# Design review: a minibinder against Bacteroidota acylphosphatase

The target was acylphosphatase from Bacteroidota.

Target sequence: MKKCVMIIIEGKVQGVGFRYSALKKANEMGIKGFVRNKEDGSVYLEIEGEPELIEQFTEWCWRGPSWALVEKVNCQTIPHANFTSFVIR

Starting binder sequence: MKITKKKIKKINGESFLAFILDGIEYELQQKPTKNGAMVRIIDNEGNSVATRIKDIELYKKLFDELVELLKQ

Structure prediction before any mutation:
């Protein structure tokens, strides 16, 4: 059964390649959804996939790409969106 | 105060001490980094917030004490 979540990542997370790294990671794992920068400096994602892969992706978000400094990750279950690809918005 | 269900979880090769305290699930990073340790709180609907505890020396001491307590 698929799971769909929204993820808000706070810290030094914009301008460090986060969105590109998330795209690469999602494609490697077969996770669908999108990632974008928010005006408040956070990175926002909605992702959909197998529950264990969602957990692995969320743990990766805590670590982030090498130049990121992640301070907080908020994750909430949301209704299934039936994403067919992963894109940067 | 009552702690139920405890285990070591591995996610992406990283280990976390997971336990439930008063109905709230906690996941504590077993091996902190130089930037601190992750603590994640998960509600009964699966929503979560992870934050960083930066006092690594205190965190390691409390983590070890908690592990000993939870072995009972």
């Amino acid at each position: 059964m698929k799971k769909c979540v929204m993820i808000i990542i706070e810290g030094k997370v914009q301008g460090v390649g986060f969105r590109y790294s998330a795209l690469k990671k999602a494609n490697e794992m077969g996770i669908k959804g999108f990632v974008r920068n928010k005006e408040d400096g956070s990175v926002y994602l909605e992702i959909e996939g197998e529950p264990e892969l969602i957990e692995q992706f969320t743990e990766w978000c805590w670590r982030g790409p090498s130049w990121a400094l992640v301070e907080k990750v908020n994750c909430q279950t949301i209704p299934h969106a039936n994403f067919t690809s992963f894109v940067i918005r | 105060m009552k702690i139920t269900k405890k285990k070591i979880k591995k996610i992406n090769g990283e280990s976390f001490l997971a336990f439930i305290l008063d109905g709230i699930e906690y996941e504590l990073q077993q091996k902190p980094t130089k930037n601190g340790a992750m603590v994640r709180i998960i509600d009964n609907e699966g929503n979560s917030v992870a934050t960083r505890i930066k006092d690594i020396e205190l965190y390691k001491k409390l983590f070890d004490e908690l592990v000993e307590l939870l072995k009972q």

All structures and changes in binding described here were computed predictions, and none was checked by experiment.

## 1. I11L, N47K and A50I

With I11L, N47K and A50I, the binder ranked far worse than the starting design, which remained the reference. I11 had rested against target E55, Q56 and E59, while N47 and A50 on binder strand 6 had hydrogen-bonded to the backbone of target T77 and V73, respectively. The variant could not be placed reliably, and no single substitution could be blamed.

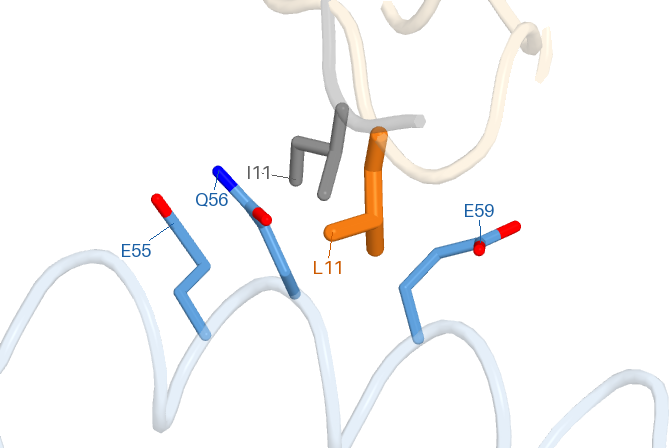
I11L overlaid on the reference pose near target E55, Q56 and E59, with the old side chain gray, the new one orange and target residues blue. These views use one predicted model apiece and draw its polar contacts as dashes; the text counts only contacts that most of the models share.

## 2. R52A and K54R

R52A with K54R gave a large predicted loss. On strand 6, R52 had lain against target W62 and formed a salt bridge with target E71, which loop residue K54 only grazed. No dependable complex emerged, perhaps because alanine supplied neither arginine's reach nor its charge.

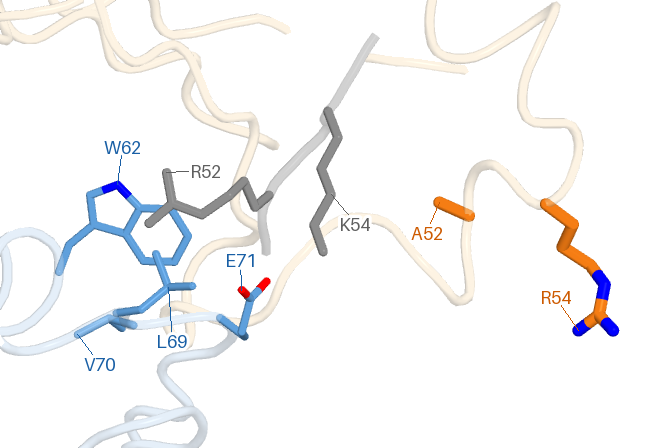
R52A and K54R on the reference pose, beside target W62, V70 and E71.

## 3. E14N, F16N and N47S

The combination of E14N, F16N and N47S was predicted to be deleterious. On strand 3, N14 gained a hydrogen bond to target R63, but N16 lost phenylalanine's contact with target E59. S47 still touched target Q76 but no longer bonded to the target's T77 backbone, and binder R52 lost its salt bridge. These losses apparently outweighed the new bond.

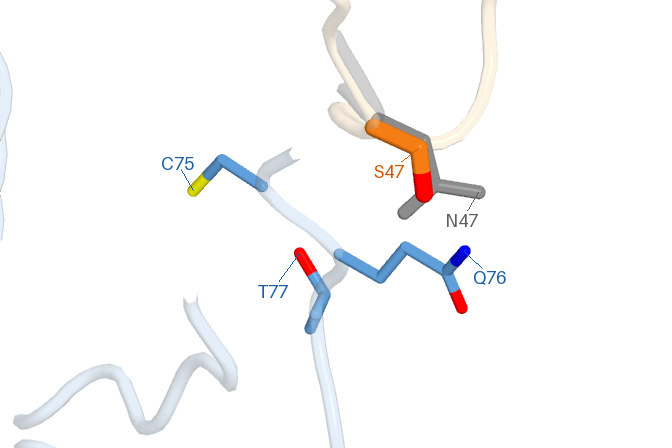
N47S beside target C75, Q76 and T77.

## 4. M38L and S48N

Predicted affinity was much lower with M38L and S48N. M38 on strand 5 had contacted target W62, and S48 had paired backbone to backbone with target C75. Branched leucine may have fitted the tryptophan less well, or asparagine may have disturbed the pairing, but the variant's placement was too uncertain to tell.

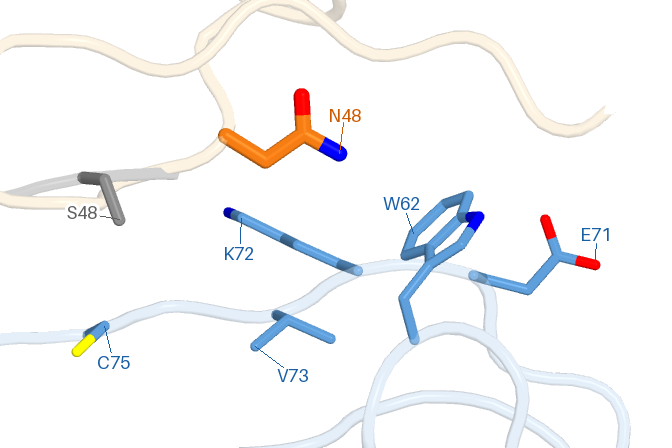
S48N superimposed on the reference pose, with target W62, V73 and C75.

## 5. N47D and S48K

The N47D, S48K variant was expected to be a far weaker binder. Both substitutions put charges where strand 6 had met target C75 through T77, and no reliable binding mode was found. Aspartate's side chain, unlike asparagine's, could not donate a hydrogen bond to the target backbone, which may have contributed.

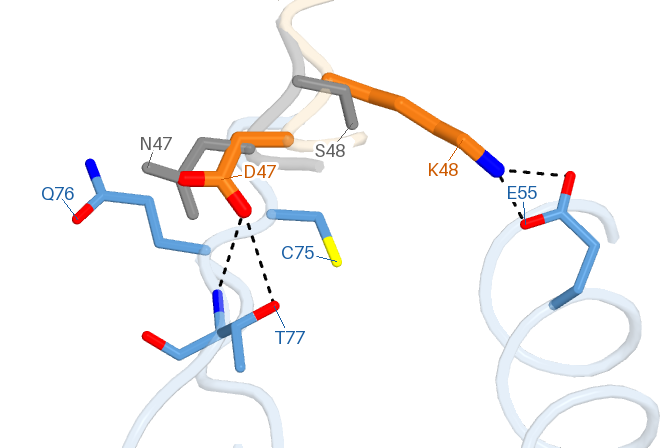
S48K and N47D near target E55, C75, Q76 and T77.

## 6. N12E and K54Y

The loop substitutions N12E and K54Y ranked far worse. N12 had hydrogen-bonded to target E59 and the target's Q56 backbone, while K54 had lain near target E71. The new contacts were uncertain, but adding negative charge and removing positive charge plausibly suited these acidic neighbours poorly.

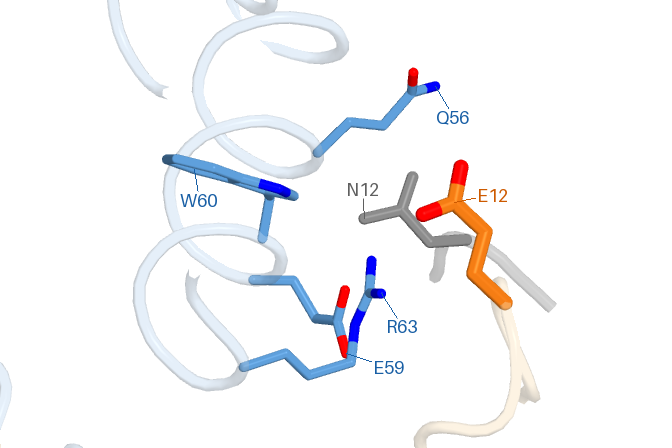
N12E on the reference pose, among target Q56, E59, W60 and R63.

## 7. I11L, F16Q and R52P

A large predicted loss followed I11L, F16Q and R52P. I11 and F16 had both leaned on target E59, and R52 had engaged target W62 and E71. The variant had no trustworthy pose. Proline, lacking a backbone NH, may have distorted strand 6, although its effect was not isolated.

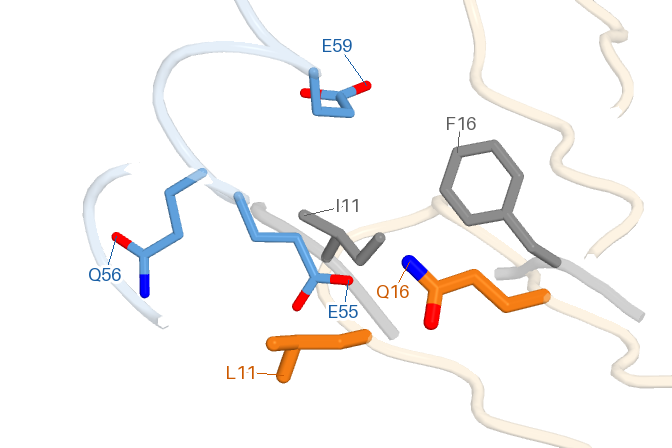
I11L and F16Q overlaid on the reference pose near target E55, Q56 and E59.

## 8. N47G and S48R

N47G with S48R was predicted to be strongly deleterious. The original residues had held strand 6 against the backbone of target C75 and T77, whereas the variant found no convincing position. Flexible glycine may have loosened this stretch, besides removing the side chain that met target Q76.

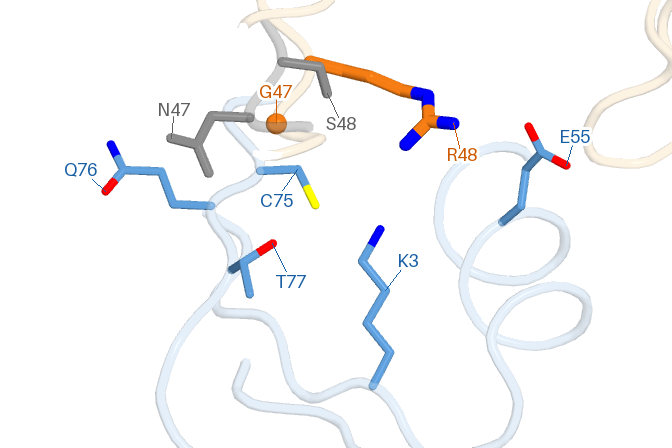
S48R and N47G on the reference pose, with target K3, E55 and C75 through T77.

## 9. N12V

N12V alone made predicted affinity much lower. Valine's side chain could not reproduce this loop asparagine's hydrogen bonding near target Q56 and E59, and the complex became uncertain. The loop probably depended on asparagine's polarity, or on backbone angles that a β-branched residue adopts poorly.

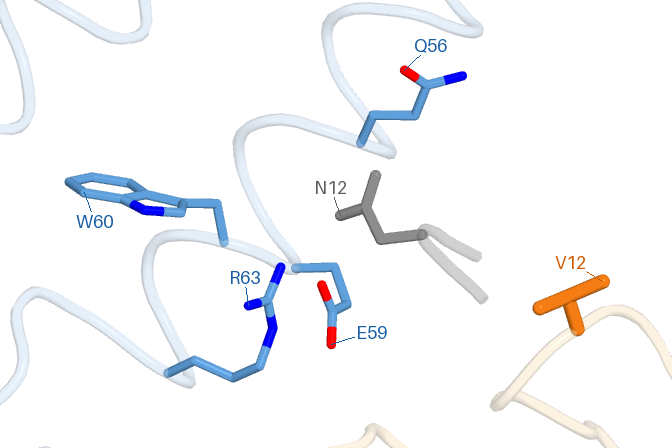
N12V laid onto the reference pose near target Q56, E59, W60 and R63.

## 10. F16L and T51I

F16L with T51I ranked better, and this variant became the reference. L16 lost contact with target E59, while I51 on strand 6 stayed against target K72, where isoleucine may have better suited the lysine's hydrocarbon stem. Neither substitution was tested alone.

Elsewhere, binder R40 gained a salt bridge to target E55, binder V49 reached target N74, and binder R52 paired its backbone with target E71. Binder K9 lost its bridge to target E55, and binder I11 left target E55 and Q56. The extended strand pairing may have helped offset those losses.

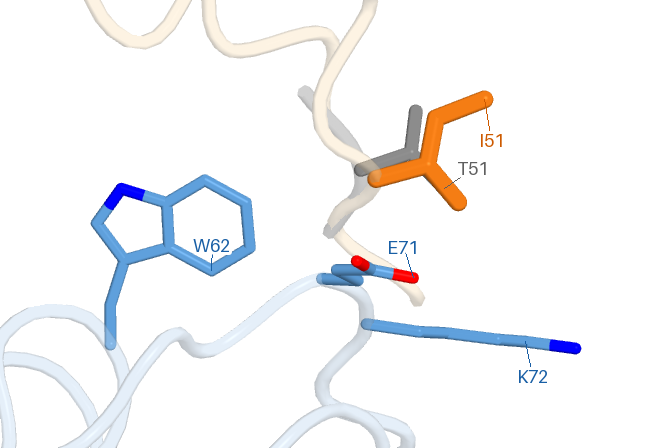
T51I beside target W62, E71 and K72.

## 11. N12D, N47E and A50L

Introducing N12D, N47E and A50L produced a large predicted loss against the new reference. N12, N47 and A50 had bonded to the backbone of target E59, T77 and V73, respectively, with A50 also tucked against target W62. Repulsion near the glutamate or crowding at the tryptophan was plausible, but there was no reliable pose to show either.

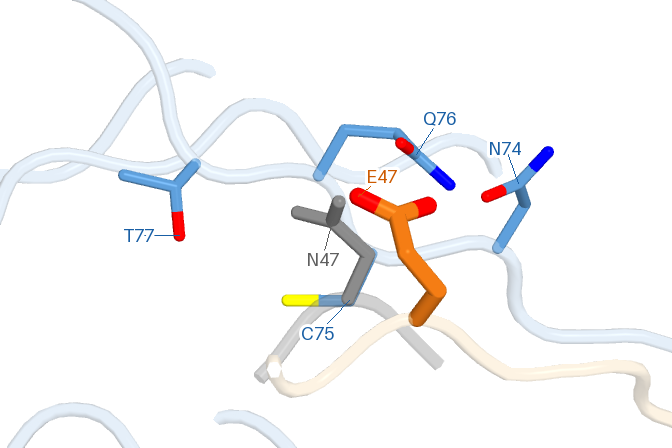
N47E on the reference pose, alongside target N74 through T77.

## 12. S48V and R52I

The variant carrying S48V and R52I was expected to be a much weaker binder. S48 and R52 had paired with target C75 and E71, and R52 had also touched target W62 and bonded to the target's V70 backbone. Although both replacements generally favor strands, the binder could not be positioned with confidence, suggesting that strand propensity was not enough.

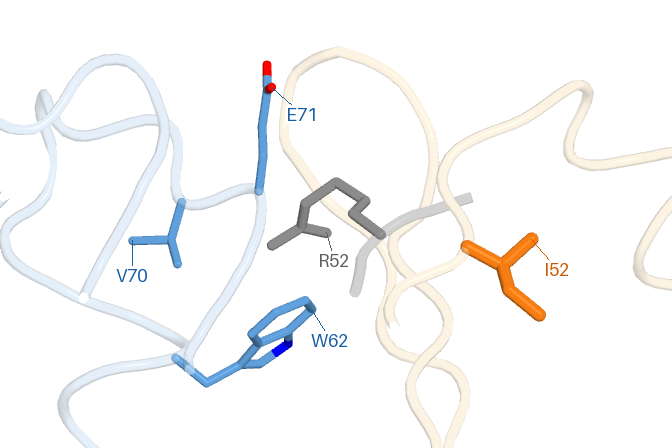
R52I overlaid on the reference pose near target W62, V70 and E71.

## 13. E65K

E65K, in the binder's helix, ranked far worse. Neither residue made lasting contact with the target. Binder K31 gained a salt bridge to target E59 and binder E45 a backbone hydrogen bond to target T77, while binder I11 and K54 lost packing against target E59 and E71, respectively. These shifts did not clearly explain so large a drop.

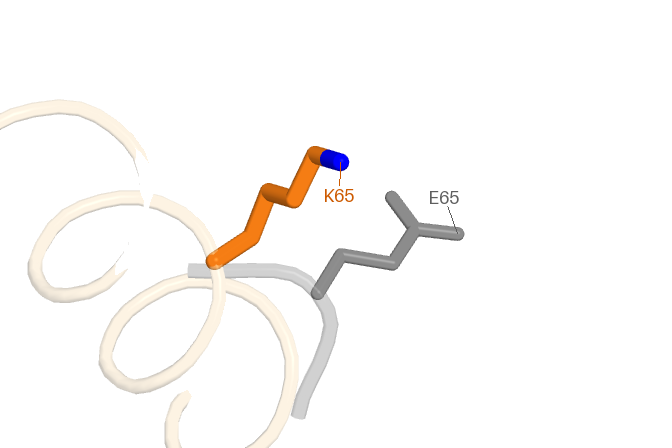
E65K, with no target residue close enough to draw.

## 14. A50K and R52V

Together, A50K and R52V were predicted to be highly deleterious. Both positions had contacted target W62 while pairing with the target strand. No credible complex was obtained; lysine may have been too large for alanine's space, and valine too short and nonpolar to replace arginine.

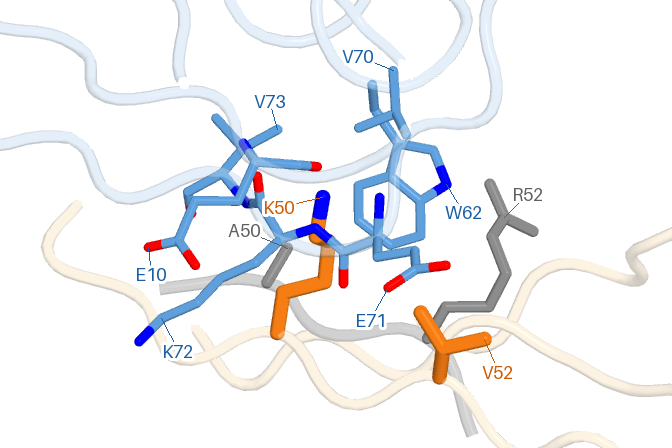
R52V and A50K on the reference pose, with target W62 and V70 through V73.

## 15. I8N, L16F and K31E

I8N, L16F and K31E brought a predicted gain and were all carried into the reference. Loop positions 8 and 31 and strand position 16 had no persistent target contact before or after, and binder V49 lost its contact with target N74. The contacts therefore left the gain unexplained.

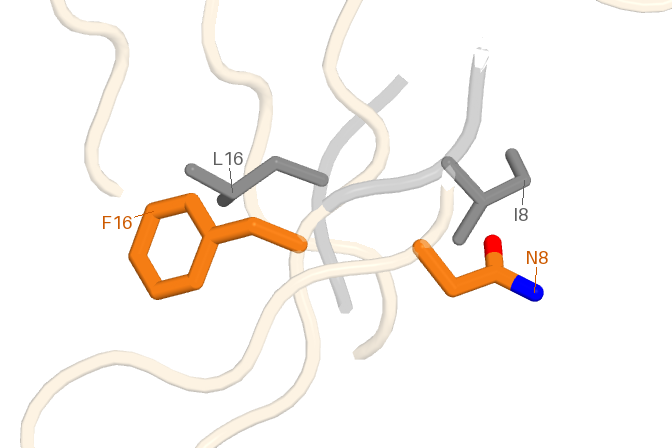
L16F and I8N, with no target residue within drawing range.

## 16. I51M

Predicted affinity was higher with I51M, which became the new reference. Methionine lay against target K72 as isoleucine had. Its longer, flexible side chain may have followed the lysine's hydrocarbon stem more closely.

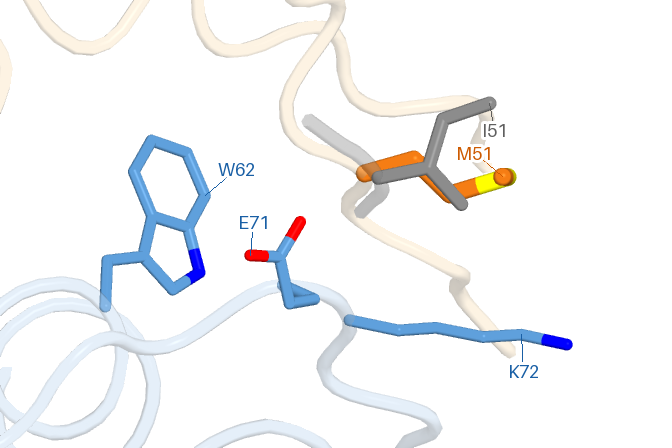
I51M next to target W62, E71 and K72.

## 17. R40K and K54V

R40K with K54V ranked far worse and was not kept. R40 on strand 5 had formed salt bridges with target E55 and E59 and rested on target W62, while K54 had bridged to target E71. Neither replacement held a target contact, and binder I11, F16 and R52 lost interactions with target W62. Lysine may have been a poor substitute for arginine's broad guanidinium group, but the charge lost at position 54 could also have mattered.

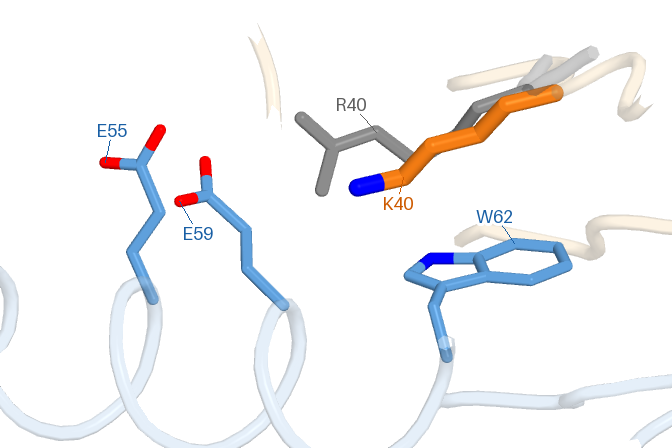
R40K near target E55, E59 and W62.

## The final design and what the predictions favored

Variant 16 was the best overall and ranked far better than the start, with a confidently predicted interface. Its net substitutions were I8N, K31E and T51M.

Final binder sequence: MKITKKKNKKINGESFLAFILDGIEYELQQEPTKNGAMVRIIDNEGNSVAMRIKDIELYKKLFDELVELLKQ

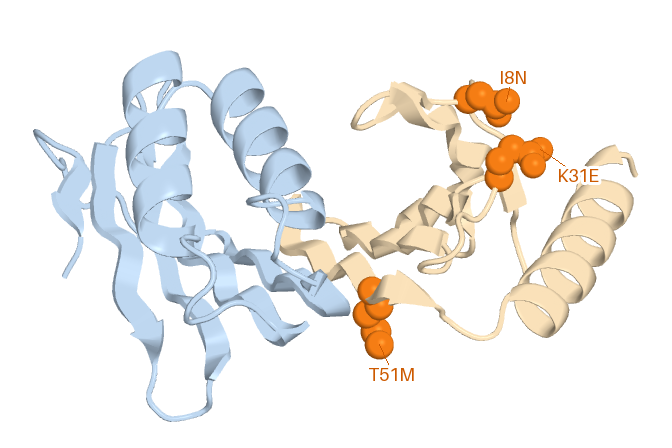
The final complex, with the target pale blue, the binder pale orange and side chains differing from the start as orange spheres.

The predictions favored a binder strand paired along the target's own, with binder S48, A50 and R52 bonded to the backbone of target C75, V73 and E71. Along it they favored asparagine at 47, small residues at 48 and 50, and arginine at 52, though these positions were only changed alongside others. Position 51 did best with a flexible, nonpolar methionine against target K72, the only gain traced to a single substitution.

On the neighbouring helix, target W62 was covered by the binder's nonpolar I11, F16, M38 and A50. The acidic target residues were matched by positive side chains, with binder R40 facing target E55 and E59 and binder K54 facing target E71. The binder's loop favored asparagine at 12, beside target E59.

The clearest binder substitutions to avoid were N12V and E65K, each a large predicted loss alone. The predictions also disfavored combinations that put acidic residues at 12 or 47, enlarged 48 or 50, or removed the arginine at 40 or 52.